Designing a nanobody against TsaE

The target is the tRNA threonylcarbamoyladenosine biosynthesis protein TsaE from the Patescibacteria group.

Target sequence: MEFITKSASETKSLGEKIAVDLAISHQPLVIALTGNLGSGKTTFVQGFAKGLGLKARIISPTFILMRKYGENFYHVDLYRLEGNIESEVRNLGIEDIWKDPKNIVVIEWAEKIKKMIPKSAQWIKFENLGKDERKITINH

Starting nanobody, numbered sequentially along the chain: EVQLVESGGGVVQPGGSLRLSCVASRIDYDLGIVAWYRQTPGNQRDWLATISKDGLTNYADSVKGRFTVSRDNAKNTVYLQMNSLRPEDTALYYCRDIANGYWGQGTLVTVSS

Backbone model:
Amino acid sequence: MEFITKSASETKSLGEKIAVDLAISHQPLVIALTGNLGSGKTTFVQGFAKGLGLKARIISPTFILMRKYGENFYHVDLYRLEGNIESEVRNLGIEDIWKDPKNIVVIEWAEKIKKMIPKSAQWIKFENLGKDERKITINH
Amino acid sequence: EVQLVESGGGVVQPGGSLRLSCVASRIDYDLGIVAWYRQTPGNQRDWLATISKDGLTNYADSVKGRFTVSRDNAKNTVYLQMNSLRPEDTALYYCRDIANGYWGQGTLVTVSS
């Protein structure tokens, strides 16, 4: 399923809708995001968190790897990890977080650990089409 | 920190009805997306129904048509209306706000003649 958004506000609204749809379907909330810098991933995450009812201000964890909001929402950004990324993710206990079905985990740059991501995860691809337009592709 | 509190459980005969309520333990916590679960001893909690803030709903096949989830946002309360109850519906019932990972104590429903 493919969407074209024409503003940051539209990208955020799409995130909000997808969060509601996934939560209603009663599926594990492991969301794997791919796409280049500036492609709308963090803006989408802000909408996604709002759609779930999370009140906190979402700030990209690019420099610190992971932020936890409330008791069960985790925002992970693998952008700055290099080398043996899978081993590091496992050893830091991050893999265990998405194995717990109560947790909500959103992973930016998830392609770096594609083999570790559960098959039930929702993959979302972000492409910058220029100006304020983004192409957002939601795969099963 | 924030717990959801279930109420309205009790003993009913087969074919009877009960209405469960779900509220937050803190008055300043605004319920978001809420799901209902039930649990029998020795088993995992089974999902039953989910309701969004705007009233979208989904149900497990085992309760579809008999159970209705609803909410009153002015009262910050979510309900589970259980009709046509069967002995296999006997369980401890829980509600959970999806953005809040805590479980409450639950409310016991017993369906017995």

All structures and outcomes described here are model predictions, and none has been measured in an experiment.

1. How does G32Y+N100G compare with the starting design? It scores above it and becomes the baseline. In the binder's CDR1 loop, Gly32 has no steady partner, whereas Tyr32 rests against target Leu52 and Gly53. In CDR3, Asn100 only grazes target Asn72, while Gly100 forms a backbone-to-backbone hydrogen bond with target Glu71. Elsewhere, binder Tyr29 and the backbone of binder Asp30 engage target Lys55, and binder Ala99 meets target Gly53. The new aromatic ring plausibly adds useful contact surface, but the two mutations arrive together, so neither can take the credit.

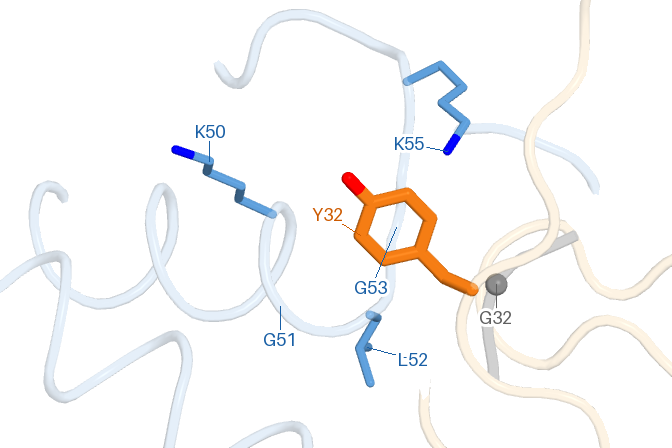
G32Y near target Leu52, Gly53 and Lys55, with the old side chain in gray, the new one in orange and target residues in blue. Each close-up shows one of several predicted models, with close polar atoms joined by dashes; the text follows the consensus of the predictions, so the two can differ.

2. What does L56F do in CDR2? The candidate scores far below the baseline. Binder Leu56 lies against Ile24 on a target helix, a natural pairing of two aliphatic side chains. With Phe56, the complex has no reliable predicted arrangement. Phenylalanine is also hydrophobic, so its larger, rigid ring may be the difficulty.

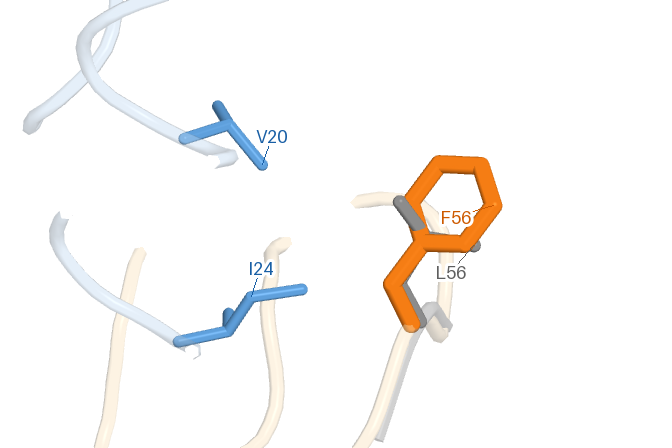
L56F beside target Val20 and Ile24.

3. How does T50P, also in CDR2, fare? It is inferior by the score. Like Thr50, Pro50 touches target Ile24, but the contacts of binder Tyr29 and Asp30 with target Lys55 disappear, as does that of binder Ala99 with target Gly53. Proline restricts the backbone and lacks an amide hydrogen, so it may shift how the neighboring loops meet the target.

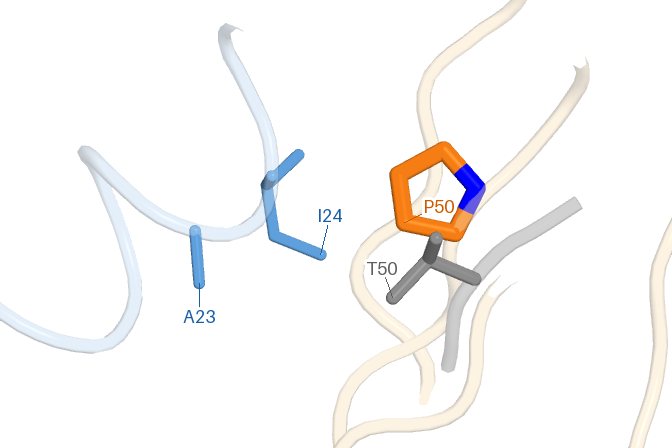
T50P beside target Ala23 and Ile24.

4. What happens with S52G? This candidate is far inferior by the score. Binder Ser52 is another CDR2 residue nestled against target Ile24, and with glycine there the binder cannot be placed with confidence. Removing the side chain may both sacrifice that contact and loosen the loop.

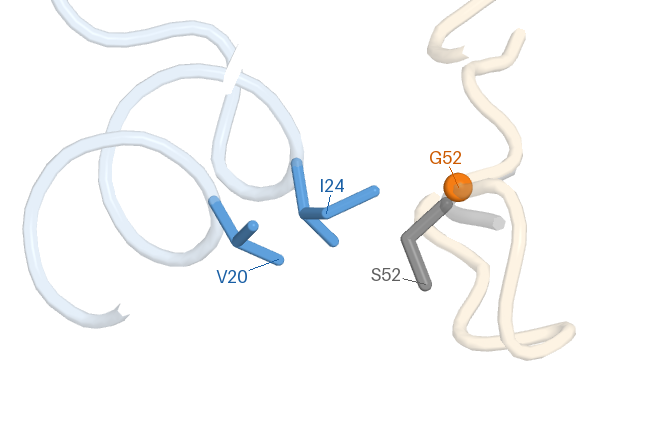
S52G with target Val20 and Ile24.

5. And S52D at the same position? It scores below the baseline. Where Ser52 sits against target Ile24, Asp52 only brushes target Val20 and Ile24. Binder Tyr102 gains a hydrogen bond to target Glu71, but binder Tyr29 and Asp30 let go of target Lys55, and binder Ala99 leaves target Gly53. A carboxylate prefers water and is probably a poor match for this nonpolar face of the helix.

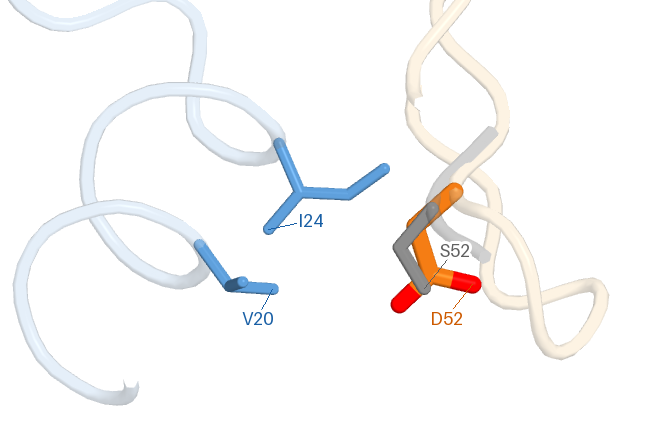
S52D with target Val20 and Ile24.

6. Where does S52F+R96W stand? It scores far below the baseline. Before the mutations, binder Ser52 touches target Ile24, and Arg96 in CDR3 lies along target Lys102 and hydrogen bonds to its backbone. Afterward, no dependable model of the complex emerges. Either large aromatic side chain could crowd its surroundings, and this pair cannot tell us which is responsible.

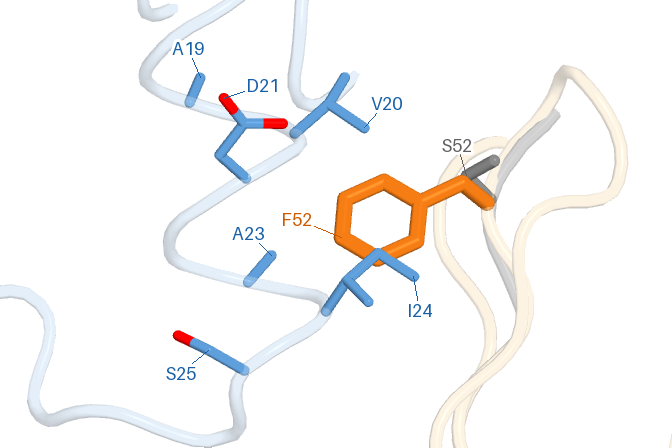
S52F, laid onto the earlier design's pose, near target Val20, Asp21, Ala23 and Ile24.

7. What is the effect of R96H alone? The candidate is superior by the score, so the baseline now carries G32Y+R96H+N100G. Binder Arg96 gives up its packing and hydrogen bond with target Lys102, and His96 finds no lasting partner. The contacts of binder Tyr29 and Asp30 with target Lys55 also go, along with the bond from binder Gly100 to target Glu71. These losses do not explain the improvement. Taking a long, positive side chain away from a lysine might help, but that is conjecture.

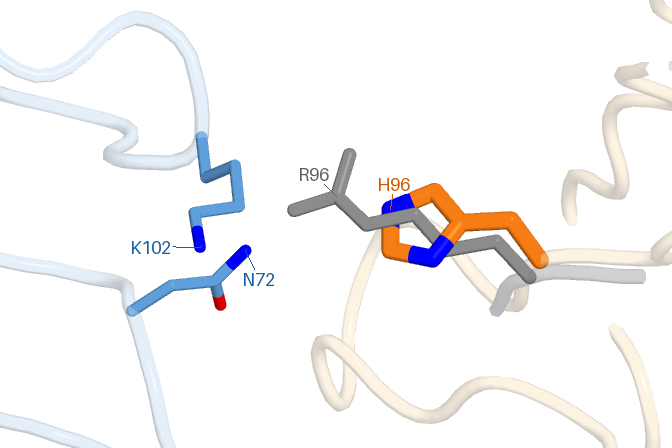
R96H near target Asn72 and Lys102.

8. How does I33N+Y102Q compare? It scores far below the new baseline. Ile33 in CDR1 fits against a hydrophobic patch made of target Val20, Ala23 and Leu52, and Asn33 trades this for a hydrogen bond to the backbone of target Gly51. In CDR3, Gln102 loses the contact that Tyr102 makes with target Glu71, while Ala99 moves from target Gly53 to Leu54. A polar bond is probably poor compensation for the hydrophobic packing, although either mutation may contribute.

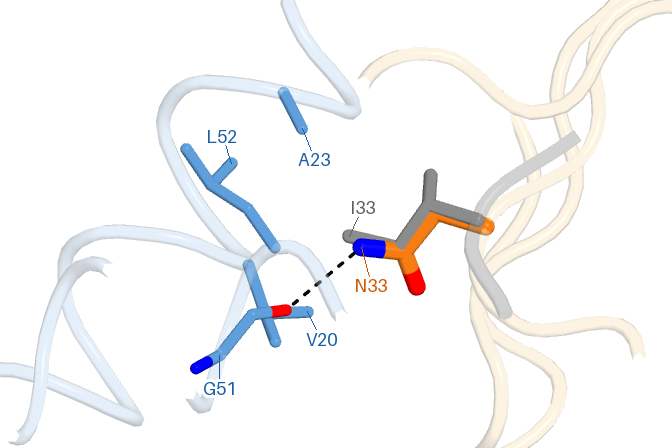
I33N among target Val20, Ala23, Gly51 and Leu52.

9. What about I33L+Y102V? By the score, it is far inferior to the baseline. Binder Leu33 keeps target Ala23 and Leu52 as partners but exchanges Val20 for Ile24. Binder Val102 does not maintain the tyrosine's contact with target Glu71, and binder Ala99 comes away from target Gly53. Leucine and isoleucine differ only in branching, so the patch may be sensitive to shape, though the second mutation clouds that reading.

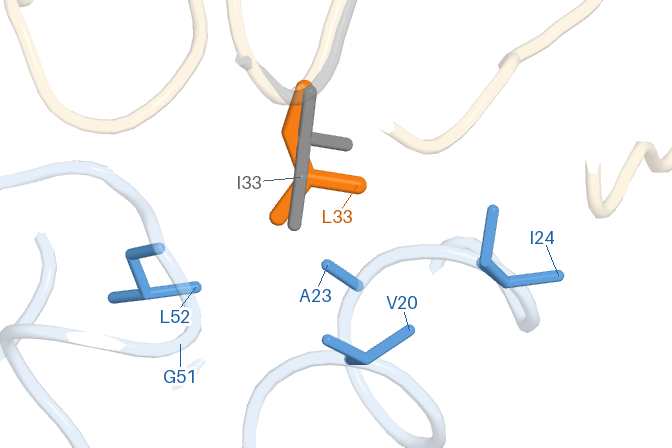
I33L among target Val20, Ala23, Ile24 and Leu52.

10. What does T50F bring? The candidate scores far below the baseline. Binder Thr50 fits against target Ile24, but with Phe50 the prediction no longer settles on a trustworthy complex. The space beside the helix probably accommodates a compact side chain more easily than an aromatic ring.

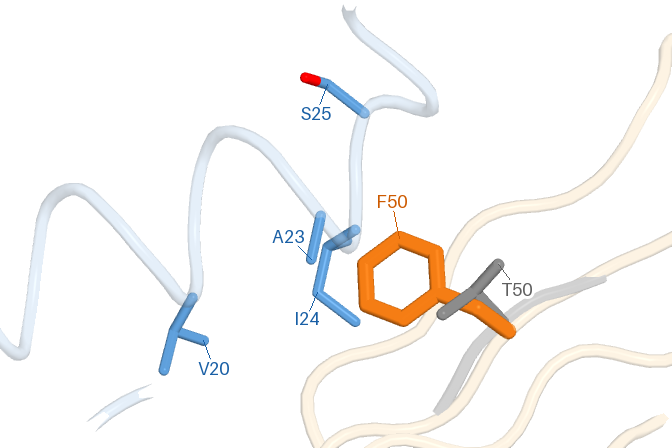
T50F, laid onto the earlier design's pose, near target Val20, Ala23, Ile24 and Ser25.

11. How does Y32A+Y102D fare? It scores about level with the baseline, which stays as it is. Binder Ala32 only skims target Leu52 and Gly53, where Tyr32 packs. Binder Asp102 replaces the tyrosine's contact with target Glu71 with a nearby like charge, and binder Glu1 also comes close to that glutamate. Binder Ile98 gains target Ala23, while binder Ala99 loses target Gly53. These mostly unfavorable changes do not explain the tie, which suggests that neither tyrosine is essential here, unless their effects offset each other.

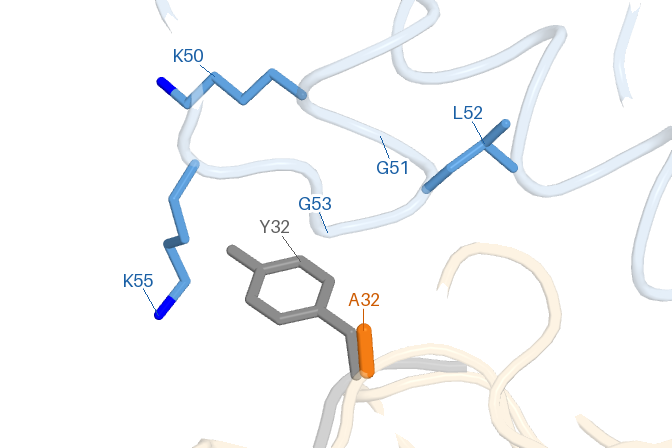
Y32A near target Leu52, Gly53 and Lys55.

12. What follows from T50D? This candidate is far inferior by the score. In place of a complex with binder Thr50 against target Ile24, there is no credible docked arrangement. Aspartate is close to threonine in size, so the likelier problem is the cost of burying a charge beside a hydrophobic residue.

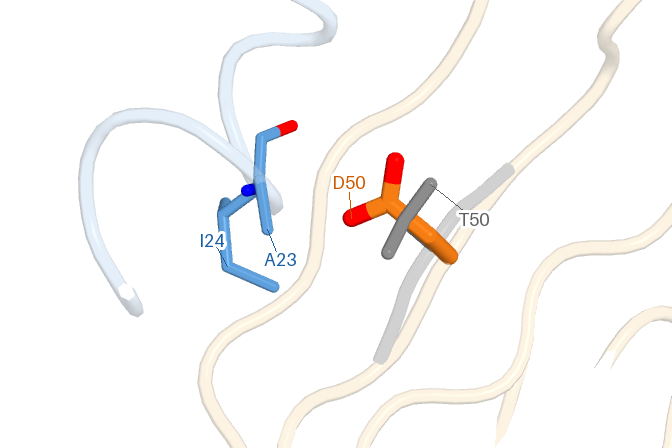
T50D, laid onto the earlier design's pose, beside target Ala23 and Ile24.

13. Where does L56K land? It scores far below the baseline. Binder Lys56 forms a salt bridge with target Asp21 in place of the leucine's packing against target Ile24. Salt bridges at a protein surface compete with water, and this one apparently cannot repay the lost nonpolar contact.

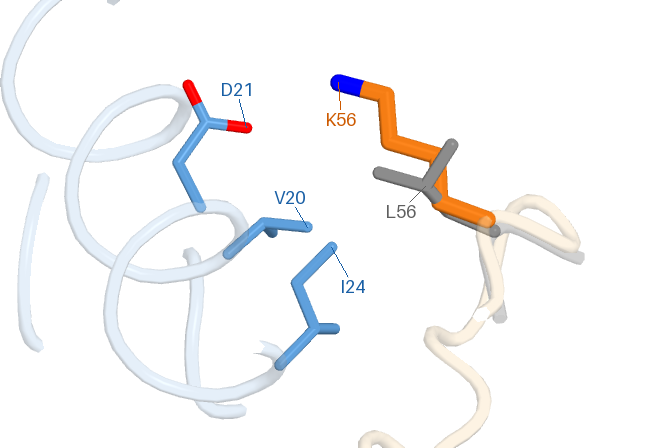
L56K with target Val20, Asp21 and Ile24.

14. And L56V? It is inferior to the baseline by the score. Binder Val56 remains hydrophobic but is shorter than leucine and hardly reaches target Ile24. Taken with the phenylalanine and lysine results, this suggests that the position needs both aliphatic character and sufficient reach.

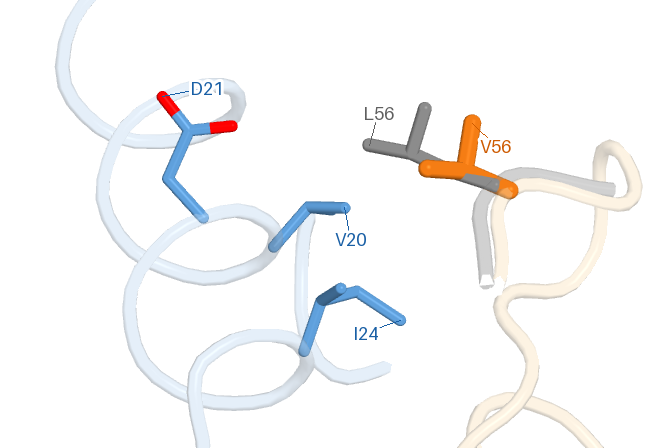
L56V with target Val20, Asp21 and Ile24.

15. What does G100R do in CDR3? The candidate scores below the baseline. Binder Gly100 makes only glancing contact with target Glu71 and Asn72. Arg100 gains a hydrogen bond to the backbone of target Gly53, but brings its positive charge near target Lys55, and binder Ala99 loses its contact with target Gly53. Repulsion may outweigh the new bond.

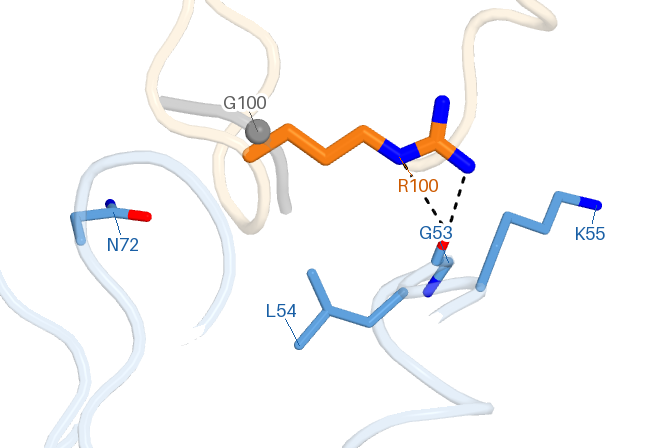
G100R near target Gly53, Leu54, Lys55 and Asn72.

16. How does G100N, a return to the starting residue, compare? It scores above the baseline and is carried forward. Where glycine just brushes target Glu71 and Asn72, binder Asn100 hydrogen bonds to the backbones of target Gly53 and Lys55 and rests on target Leu54. Binder Tyr29 and Asp30 regain target Lys55, and binder Ala99 shifts from target Gly53 to Leu54. A neutral amide seems to satisfy this loop without arginine's repulsion. Asn100 lacks these bonds in the starting design, so its value may depend on the other mutations now present.

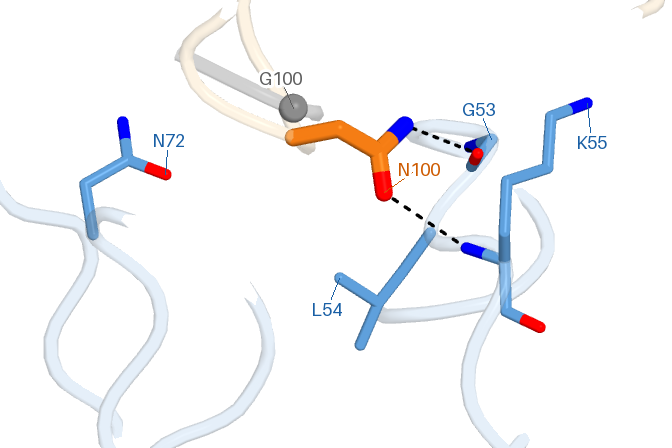
G100N near target Gly53, Leu54, Lys55 and Asn72.

17. What happens with S52M? The candidate scores far below the baseline. Binder Ser52 tucks against target Ile24, whereas Met52 leaves the binder's placement uncertain. Methionine's chemistry should suit a nonpolar surface, so its length is the more likely obstacle. With glycine and aspartate also disfavored, the position seems to need a small, uncharged side chain.

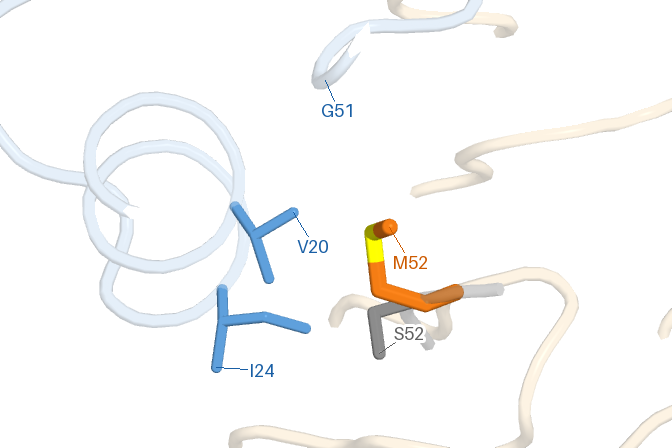
S52M near target Val20, Ile24 and Gly51.

The best design overall is candidate 16, which scores far above the start and has a confidently predicted interface. Because position 100 is asparagine again, it differs from the start only by G32Y+R96H.

Final sequence: EVQLVESGGGVVQPGGSLRLSCVASRIDYDLYIVAWYRQTPGNQRDWLATISKDGLTNYADSVKGRFTVSRDNAKNTVYLQMNSLRPEDTALYYCHDIANGYWGQGTLVTVSS

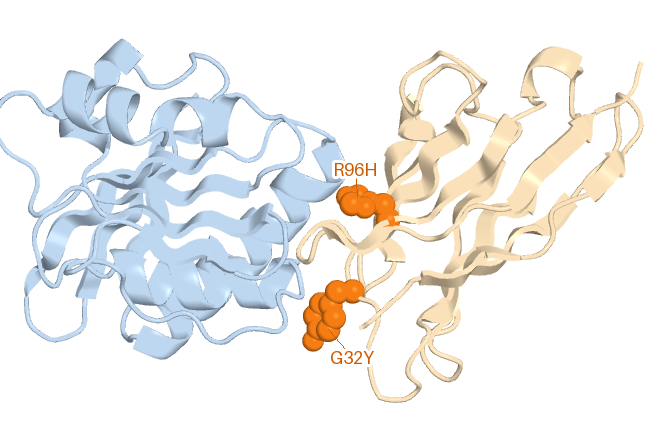
The whole final complex, with the target in pale blue, the binder in pale orange and the side chains that differ from the start as orange spheres.

The predictions favor a binder that fits closely around the hydrophobic face of the target helix bearing Val20, Ala23 and Ile24. Binder Thr50, Ser52, Leu56 and Asn58 gather around target Ile24, with Asn58 also bonding to its backbone, while framework Trp47 rests on target His26. Binder positions 50 and 52 do best with compact, uncharged threonine and serine, and position 56 with the reach of leucine. Binder Ile33 spans target Val20, Ala23 and Leu52 and appears worth keeping, although it is only ever changed alongside position 102.

Along the target stretch from Leu52 to Lys55, the predictions favor packing and backbone hydrogen bonds, most clearly from a neutral asparagine at binder position 100. Binder Tyr29, Asp30, Tyr32 and Ala99 also meet this stretch, though the separate benefit of Tyr32 is unproven, and the backbone of binder Ile98 bonds to target Asn72. Histidine is preferred to arginine at binder position 96, for reasons the contacts do not reveal.

The changes to avoid in the binder are bulk or charge at 50, 52 and 56, proline at 50, glycine at 52, a shorter side chain at 56, and a positive charge at 100 beside target Lys55. In these predictions, a new hydrogen bond or salt bridge does not rescue a candidate that gives up hydrophobic contact with the helix.